# Changes to a minibinder against ubiquitin-related modifier 1

The starting design is a 65-residue helical minibinder against ubiquitin-related modifier 1 from Acipenser. All structures and outcomes here are computed, and none comes from an experiment.

Target: MGMTSCEETEEEPRFCEEAPGYRAKMAAPIDLHLEFGGGAELLFGGVKDHHVKLPSQSEPWNVKQLLAWIKTNLLRERPELFIQGDTVRPGILVLINDADWELMGELDYMLEDQDNVVFISTLHGG

Starting design: QEDYRELFYRLYELFSYYDPDTGEILQEIFERMEEKYSDEFIAKILERLLKKMKEFYEEEEEEDQ

The two are predicted to dock like this:
Amino acid sequence: MGMTSCEETEEEPRFCEEAPGYRAKMAAPIDLHLEFGGGAELLFGGVKDHHVKLPSQSEPWNVKQLLAWIKTNLLRERPELFIQGDTVRPGILVLINDADWELMGELDYMLEDQDNVVFISTLHGG
Amino acid sequence: QEDYRELFYRLYELFSYYDPDTGEILQEIFERMEEKYSDEFIAKILERLLKKMKEFYEEEEEEDQ
């Protein structure tokens, strides 16, 4: 089908042309690759690889906001098996660009375009 | 020595025992680590992952701490 994400990516100028006298800086949209494994993909319809675009917003995206976005936009069922509070459920490994997220800042890591985030669930209740 | 390779083999063995598909994911991640990170950082990553795996599988036994 022909809806190539609208490729309106070029229309930032229309957004950046806010009223003179102030400039509301919006973070550019971010393309991410999200991977789910270890059974976590079952909460997402069995789909392991997700290429998503986070929309522009007034603040930069961090992982805490990504998790909220995932919960609202990708999770199909049983959110308590993926997210508890504002972080991942214990037993889920998170890697950002192939490094344990604890080394990258965890919830406070500021996402960048083309980042790769992997969520691997370990064990099904053992 | 080259302890990070041993760390990876232990991690890979743990995941492949429980879920072979996850072992393949880890293998691909490890190859990417080697392309972009120093040996020291790779070891640091793998040590943290192994620690988490041990915590997930060894529930009690906090003999002190």
């Amino acid at each position: 089908m022909g809806m190539t994400s609208c490729e309106e990516t070029e229309e930032e100028p229309r957004f950046c042309e806010e009223a003179p006298g102030y400039r509301a800086k919006m973070a550019a949209p971010i393309d991410l690759h999200l991977e789910f494994g270890g059974g976590a993909e079952l909460l997402f319809g069995g789909v392991k690889d997700h290429h998503v675009k986070l929309p522009s917003q007034s603040e930069p995206w961090n992982v805490k906001q990504l998790l909220a976005w995932i919960k609202t936009n990708l999770l199909r069922e049983r959110p308590e098996l993926f997210i508890q509070g504002d972080t991942v459920r214990p037993g889920i490994l998170v890697l950002i660009n192939d490094a344990d997220w604890e080394l990258m800042g965890e919830l406070d890591y500021m996402l960048e375009d083309q980042d790769n985030v992997v969520f691997i669930s370990t064990l099904h209740g053992g | 020595q080259e302890d990070y390779r041993e760390l990876f083999y232990r991690l890979y063995e743990l995941f492949s025992y429980y879920d072979p598909d996850t072992g393949e994911i880890l293998q691909e991640i490890f190859e990417r680590m080697e392309e972009k990170y120093s040996d020291e950082f790779i070891a640091k990553i793998l040590e943290r992952l192994l620690k988490k795996m041990k915590e997930f599988y060894e529930e009690e036994e906090e003999e002190d701490q």

The binder's three helices cover target strand residues Leu93, Leu95, Val118 and Ile120 and an acidic stretch from Asp98 to Glu102. Each trial alters the working design, the best so far. Changed residues always belong to the binder.

## Trial 1: K36T, K52F, Y57L

Lys36 forms a salt bridge with target Asp98, Lys52 bridges to Asp100 and Glu102, and Tyr57 grazes Leu123. Predicted affinity is lower, and the changes are dropped. Phe52 packs on target Gly91, Ile92, Leu93 and Thr122, but Thr36 loses contact and Leu57 only brushes Thr122. Removing both positive charges beside the acidic stretch probably outweighs the packing.

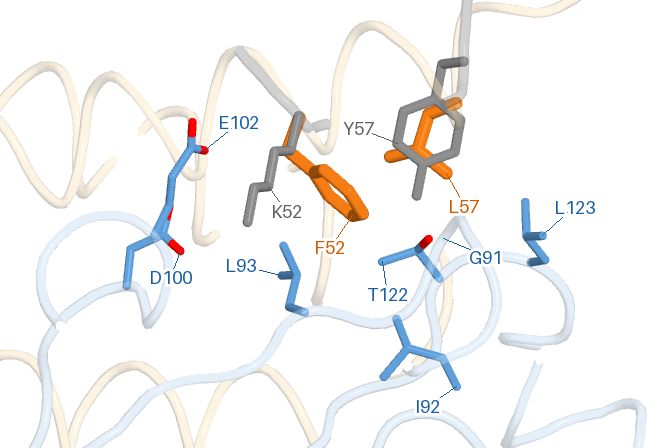
K52F and Y57L near target Leu93, Asp100, Glu102 and Thr122, with old side chains gray, new ones orange and target residues blue. The close-ups each come from a single predicted structure, whose polar contacts are dashed; some don't hold up in repeat predictions, and the text doesn't count them.

## Trial 2: Y37H, M53R

Tyr37, in a loop, hydrogen-bonds to the backbone of target Asn97 and rests on Asp98 and Ala99; Met53 lies on Thr122. The pair is predicted to destabilize the complex and is discarded. Both replacements keep only marginal contact, so either loss of packing could be responsible.

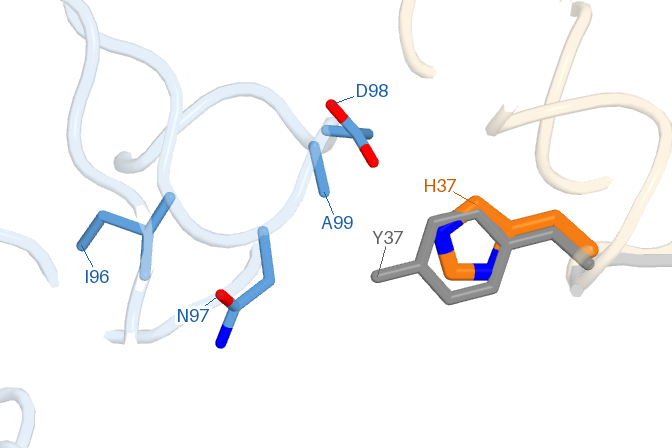
Y37H beside target Asn97, Asp98 and Ala99.

## Trial 3: Y18E, F41L, F56N

Tyr18 has no steady contact, Phe41 covers target Ala99 and Leu103, and Phe56 covers Gly91 and Thr122. Predicted affinity is about the same, so the working design stands. Glu18 and Leu41 barely reach the target, while Asn56 hydrogen-bonds to Thr122, perhaps offsetting the lost rings.

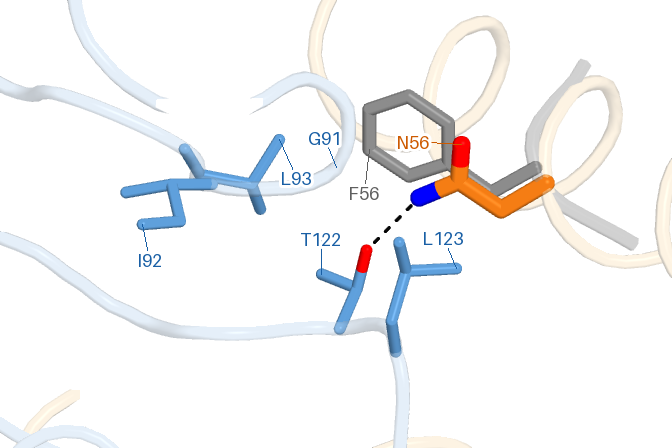
F56N near target Gly91, Leu93 and Thr122.

## Trial 4: L26N, I29V

In helix 2, Leu26 grazes target Ile120, and Ile29 packs against Leu95, Asp98 and Val118. Predicted affinity is far lower, and neither change is kept. The variant cannot be placed reliably on the target. A shorter side chain at 29 or a polar one at 26 may undermine the hydrophobic face.

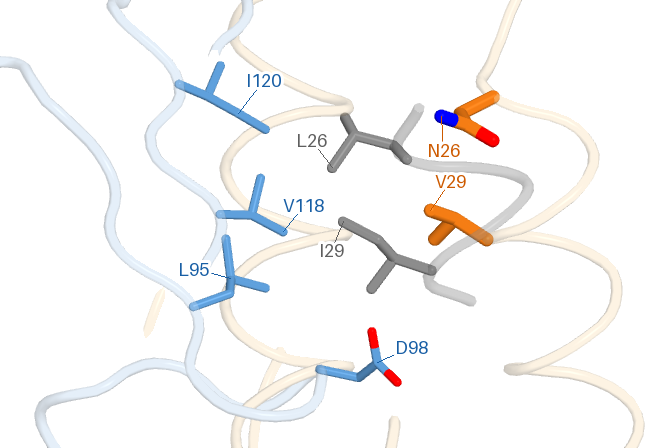
I29V and L26N, overlaid on the working design's pose, with target Leu95, Asp98, Val118 and Ile120.

## Trial 5: Y37F, K44V, F56S

Tyr37 bonds to target Asn97, Lys44 lies on Leu103, and Phe56 on Gly91 and Thr122. With predicted affinity essentially unchanged, the set is not adopted. Phe37 still covers Asp98 and Ala99, suggesting that the ring matters more than the hydroxyl. Val44 skims Leu103, and Ser56 hydrogen-bonds to Thr122.

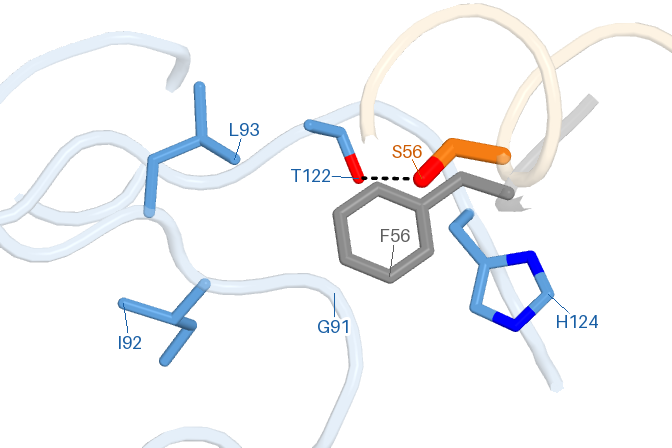
F56S near target Gly91, Thr122 and His124.

## Trial 6: L26A, I45V

Leu26 lightly touches target Ile120, and Ile45 sits on Ala99. The predicted effect is negligible, and the working design stays. Val45 still reaches Ala99, while Ala26 loses contact, so bulk at 26 seems dispensable.

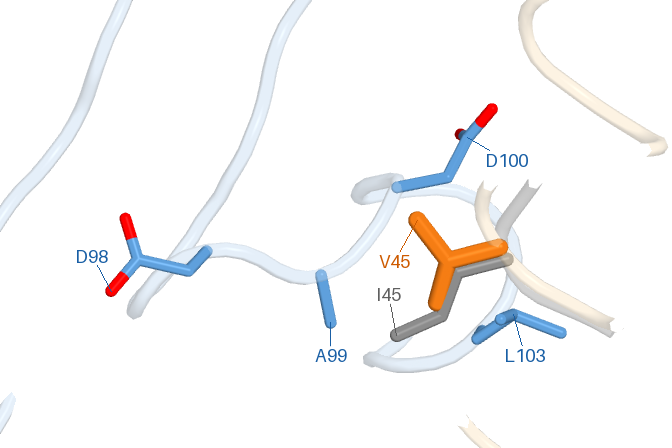
I45V beside target Ala99 and Leu103.

## Trial 7: F41Y, K44L, F56I

In helix 3, Phe41 and Lys44 share target Leu103, and Phe56 meets Gly91 and Thr122. Predicted affinity holds level, and nothing is carried forward. Tyr41 and Leu44 preserve the packing, while Ile56 barely meets Thr122, again suggesting a tolerant position.

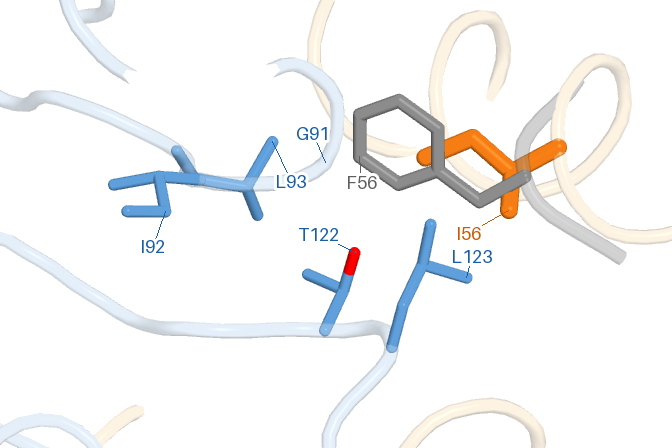
F56I near target Gly91 and Thr122.

## Trial 8: I25M, R48S

Ile25 just reaches target Gly37 and Ile120; Arg48 pairs with Glu102 and leans on Leu103. These changes are predicted to stabilize the complex and enter the working design. Met25 now packs on Gly37 and Ile120, plausibly through its longer reach, and Ser48 hydrogen-bonds to Asp100. Either could explain the gain.

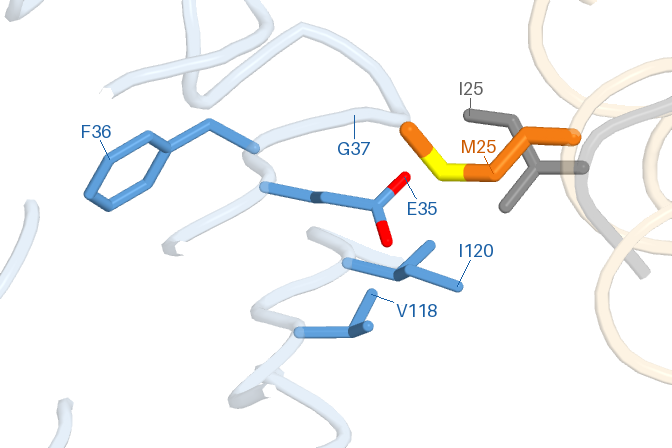
I25M near target Gly37, Val118 and Ile120.

## Trial 9: K36Y, Y37E, F41L

Lys36, Tyr37 and Phe41 hold the target's Asn97 to Ala99 loop and Leu103. The trio is predicted to destabilize the complex severely and is rejected. No dependable pose emerges. Since F41L was tolerated earlier, the likelier cause is removing a positive charge and adding a negative one beside Asp98.

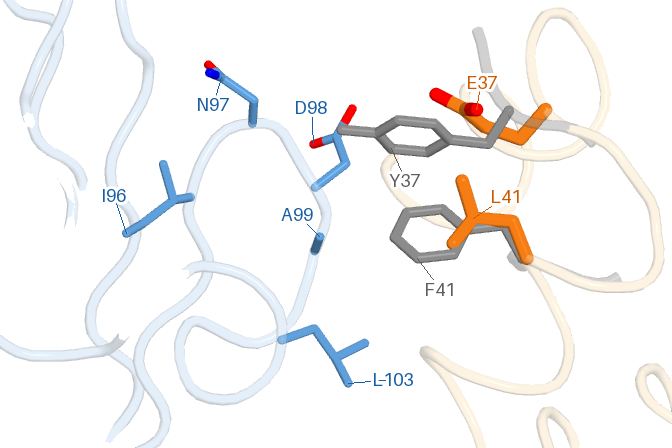
Y37E and F41L with target Asn97, Asp98, Ala99 and Leu103.

## Trial 10: D21E, M25F

Asp21 is in marginal contact with target Lys48, and Met25 rests on Gly37 and Ile120. Predicted affinity hardly moves, so the working design is retained. Glu21 bridges to Lys48, and Phe25 extends to Glu35 and Val118. Binder Leu49 loses target Leu95, which may cancel these gains.

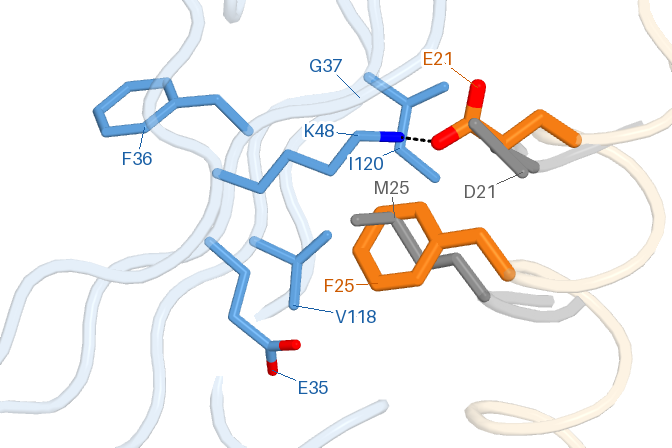
M25F and D21E near target Glu35, Gly37, Lys48 and Ile120.

## Trial 11: Y37K, S48H

Tyr37 lies along the target's Asn97 to Ala99 loop, and Ser48 bonds to Asp100. Predicted affinity is lower, and both changes are set aside. Lys37 keeps the Asn97 bond but loses Ala99, and binder Lys36 loses its salt bridge. His48 packs on Asp100 and Leu103 without hydrogen bonding. The missing ring at 37 may contribute.

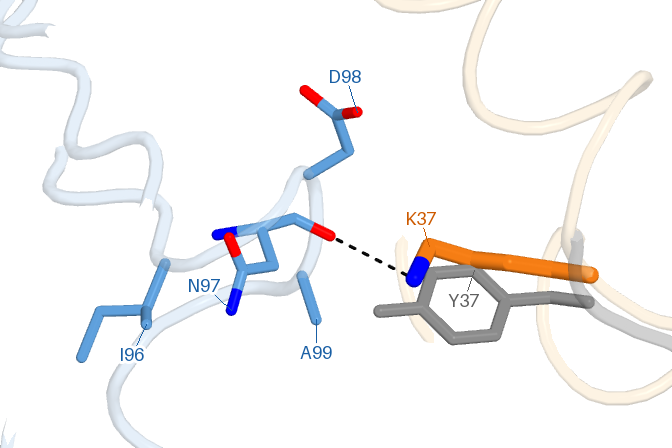
Y37K beside target Asn97, Asp98 and Ala99.

## Trial 12: M25N, I29L, K36R

Met25 covers target Gly37 and Ile120, Ile29 meets Asp98 and Val118, and Lys36 pairs with Asp98. A much lower predicted affinity rules this variant out. Arg36 keeps the bridge and adds a bond to Asn97, but Asn25 loses contact and Leu29 leaves Val118. Helix 2 probably needs that hydrophobic packing.

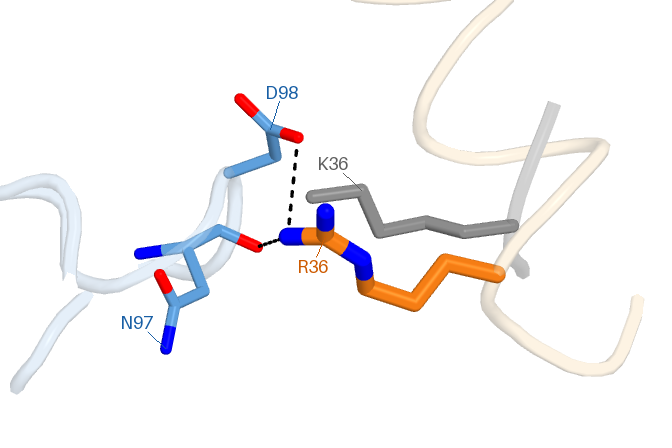
K36R beside target Asn97 and Asp98.

## Trial 13: F15L, D19N

Phe15 in helix 1 packs on target Leu93, Ile120 and Thr122, while Asp19 in the following loop sits near the like-charged Glu41. Predicted affinity is higher, and this becomes the working design. Leu15 only brushes Leu93 and Thr122, and Asn19 grazes Gly38 and Gly39. Relief of charge repulsion is a plausible reason, though neither change is tested alone.

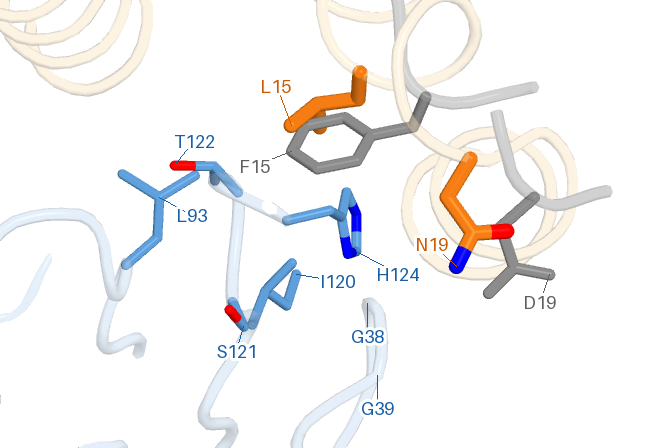
F15L and D19N near target Gly38, Gly39, Leu93 and Thr122.

## Trial 14: A43R, K44I, S48A

Ala43 makes no lasting contact, Lys44 touches target Leu103, and Ser48 bonds to Asp100. The complex is predicted to be about as stable, and the changes lapse. Arg43 stays clear of the target, while Ile44 and Ala48 keep their partners. Serine's hydrogen bond and binder Lys52's bridge to Asp100 both vanish, so neither appears essential.

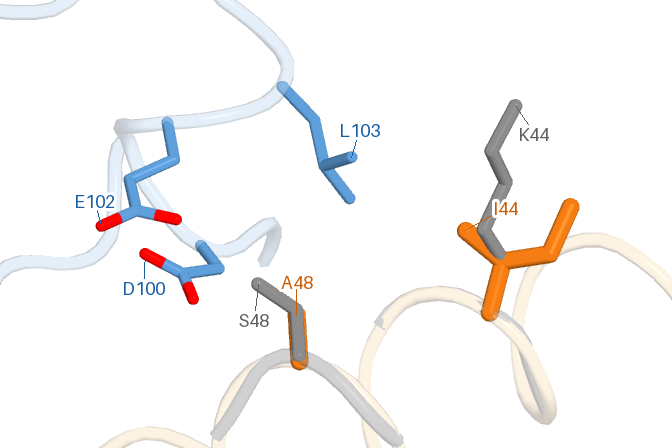
S48A and K44I with target Asp100, Glu102 and Leu103.

## Trial 15: Y18L, K44I

Tyr18 rests on target His124, and Lys44 on Leu103. Predicted affinity is similar, leaving the working design in place. Leu18 shifts to Thr122 and Ile44 stays on Leu103, apparently an even exchange.

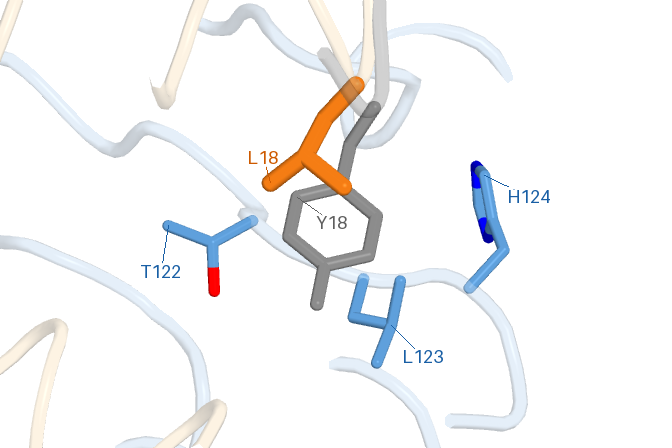
Y18L near target Thr122, Leu123 and His124.

## Trial 16: N19Q, L49W

Asn19 skims target Gly38 and Gly39; Leu49 packs on Leu93, Leu95 and Asp100. The pair is predicted to destabilize the complex strongly and is abandoned. Gln19 bonds to the Ser121 backbone. Trp49 keeps both leucines but loses Asp100, and binder Ile29 moves from Val118 to Leu95, hinting that the large ring displaces its neighbours.

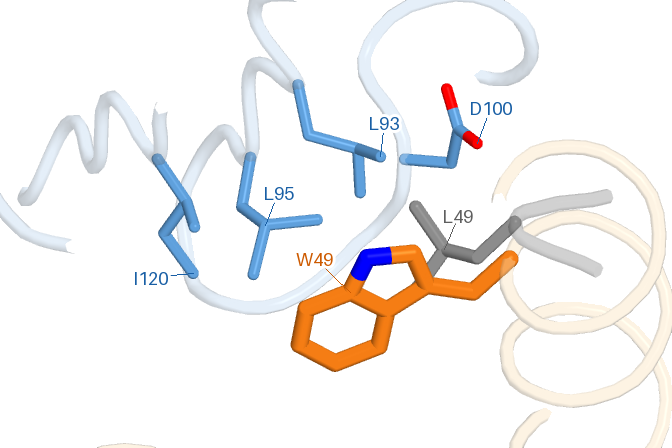
L49W among target Leu93, Leu95, Asp100 and Ile120.

## Trial 17: I29L, Y37K, F56W

Ile29 contacts target Asp98 and Val118, Tyr37 holds Asn97 and Asp98, and Phe56 covers Gly91 and Leu93. Predicted affinity is far lower, and none is retained. Trp56 adds Ile92, but Leu29 leaves Asp98, Lys37 barely reaches the loop, and binder Arg32 and Lys36 lose contacts with Asp98. A loosened hold on that loop is the likely cost.

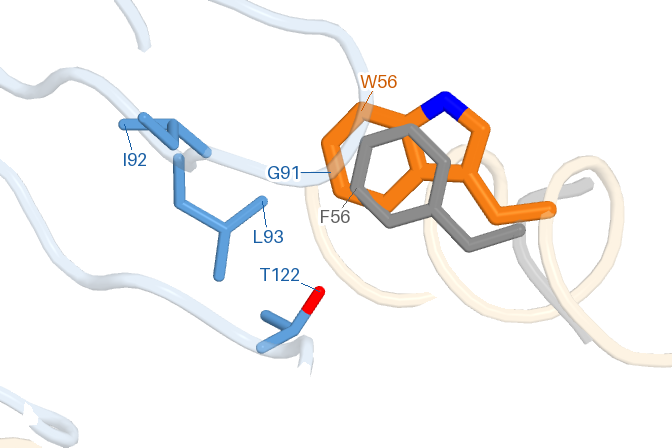
F56W near target Gly91, Ile92 and Leu93.

## Trial 18: E13G, Y18L, T22A

Glu13 has no stable contact, Tyr18 lies on target His124, and Thr22 grazes Gly38 and Ile120. Together the changes are predicted to stabilize the complex, and they are kept. Gly13 makes no contact, and Leu18 and Ala22 only light ones. However, binder Asn19 now hydrogen-bonds to the backbones of target Gly38 and Ser121. Smaller neighbours may let it settle there, although Y18L brought no gain in trial 15.

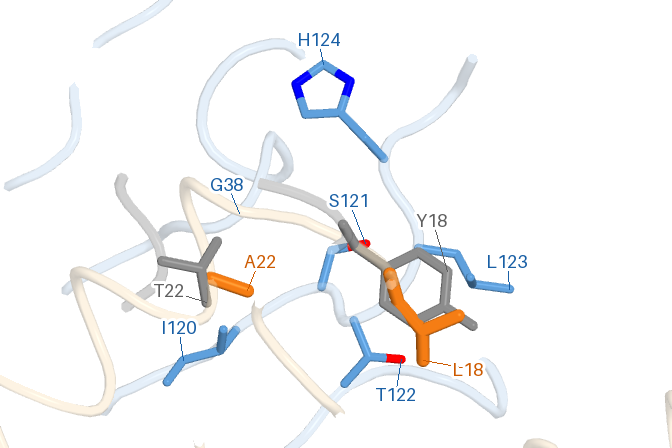
Y18L and T22A near target Gly38, Ser121, Thr122 and His124.

## The final design

The best design carries E13G, F15L, Y18L, D19N, T22A, I25M and R48S. Its predicted affinity is far higher than the starting design's, and its interface is modelled with confidence.

Final design: QEDYRELFYRLYGLLSYLNPDAGEMLQEIFERMEEKYSDEFIAKILESLLKKMKEFYEEEEEEDQ

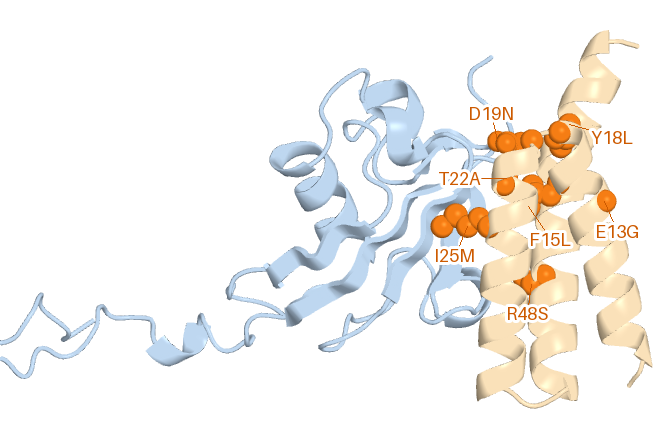
The final complex, with the target pale blue, the binder pale orange and side chains that differ from the start as orange spheres.

## What the predictions favor

Because changes came in groups, these preferences are inferences. Over the target's strands, the predictions favor methionine or phenylalanine at binder position 25, isoleucine at 29 and leucine at 49. Along its acidic stretch, they favor positive side chains at 32, 36 and 52, tyrosine or phenylalanine at 37, and a small residue at 48. Near target Gly38 and Ser121, they favor a neutral asparagine at 19, with Leu15, Leu18 and Ala22 around it.

Binder positions 41, 44 and 56 accept several side chains. Best avoided are asparagine at 25 or 26, valine or leucine at 29, histidine or a charge at 37, tryptophan at 49, and acidic residues facing the target's own acids.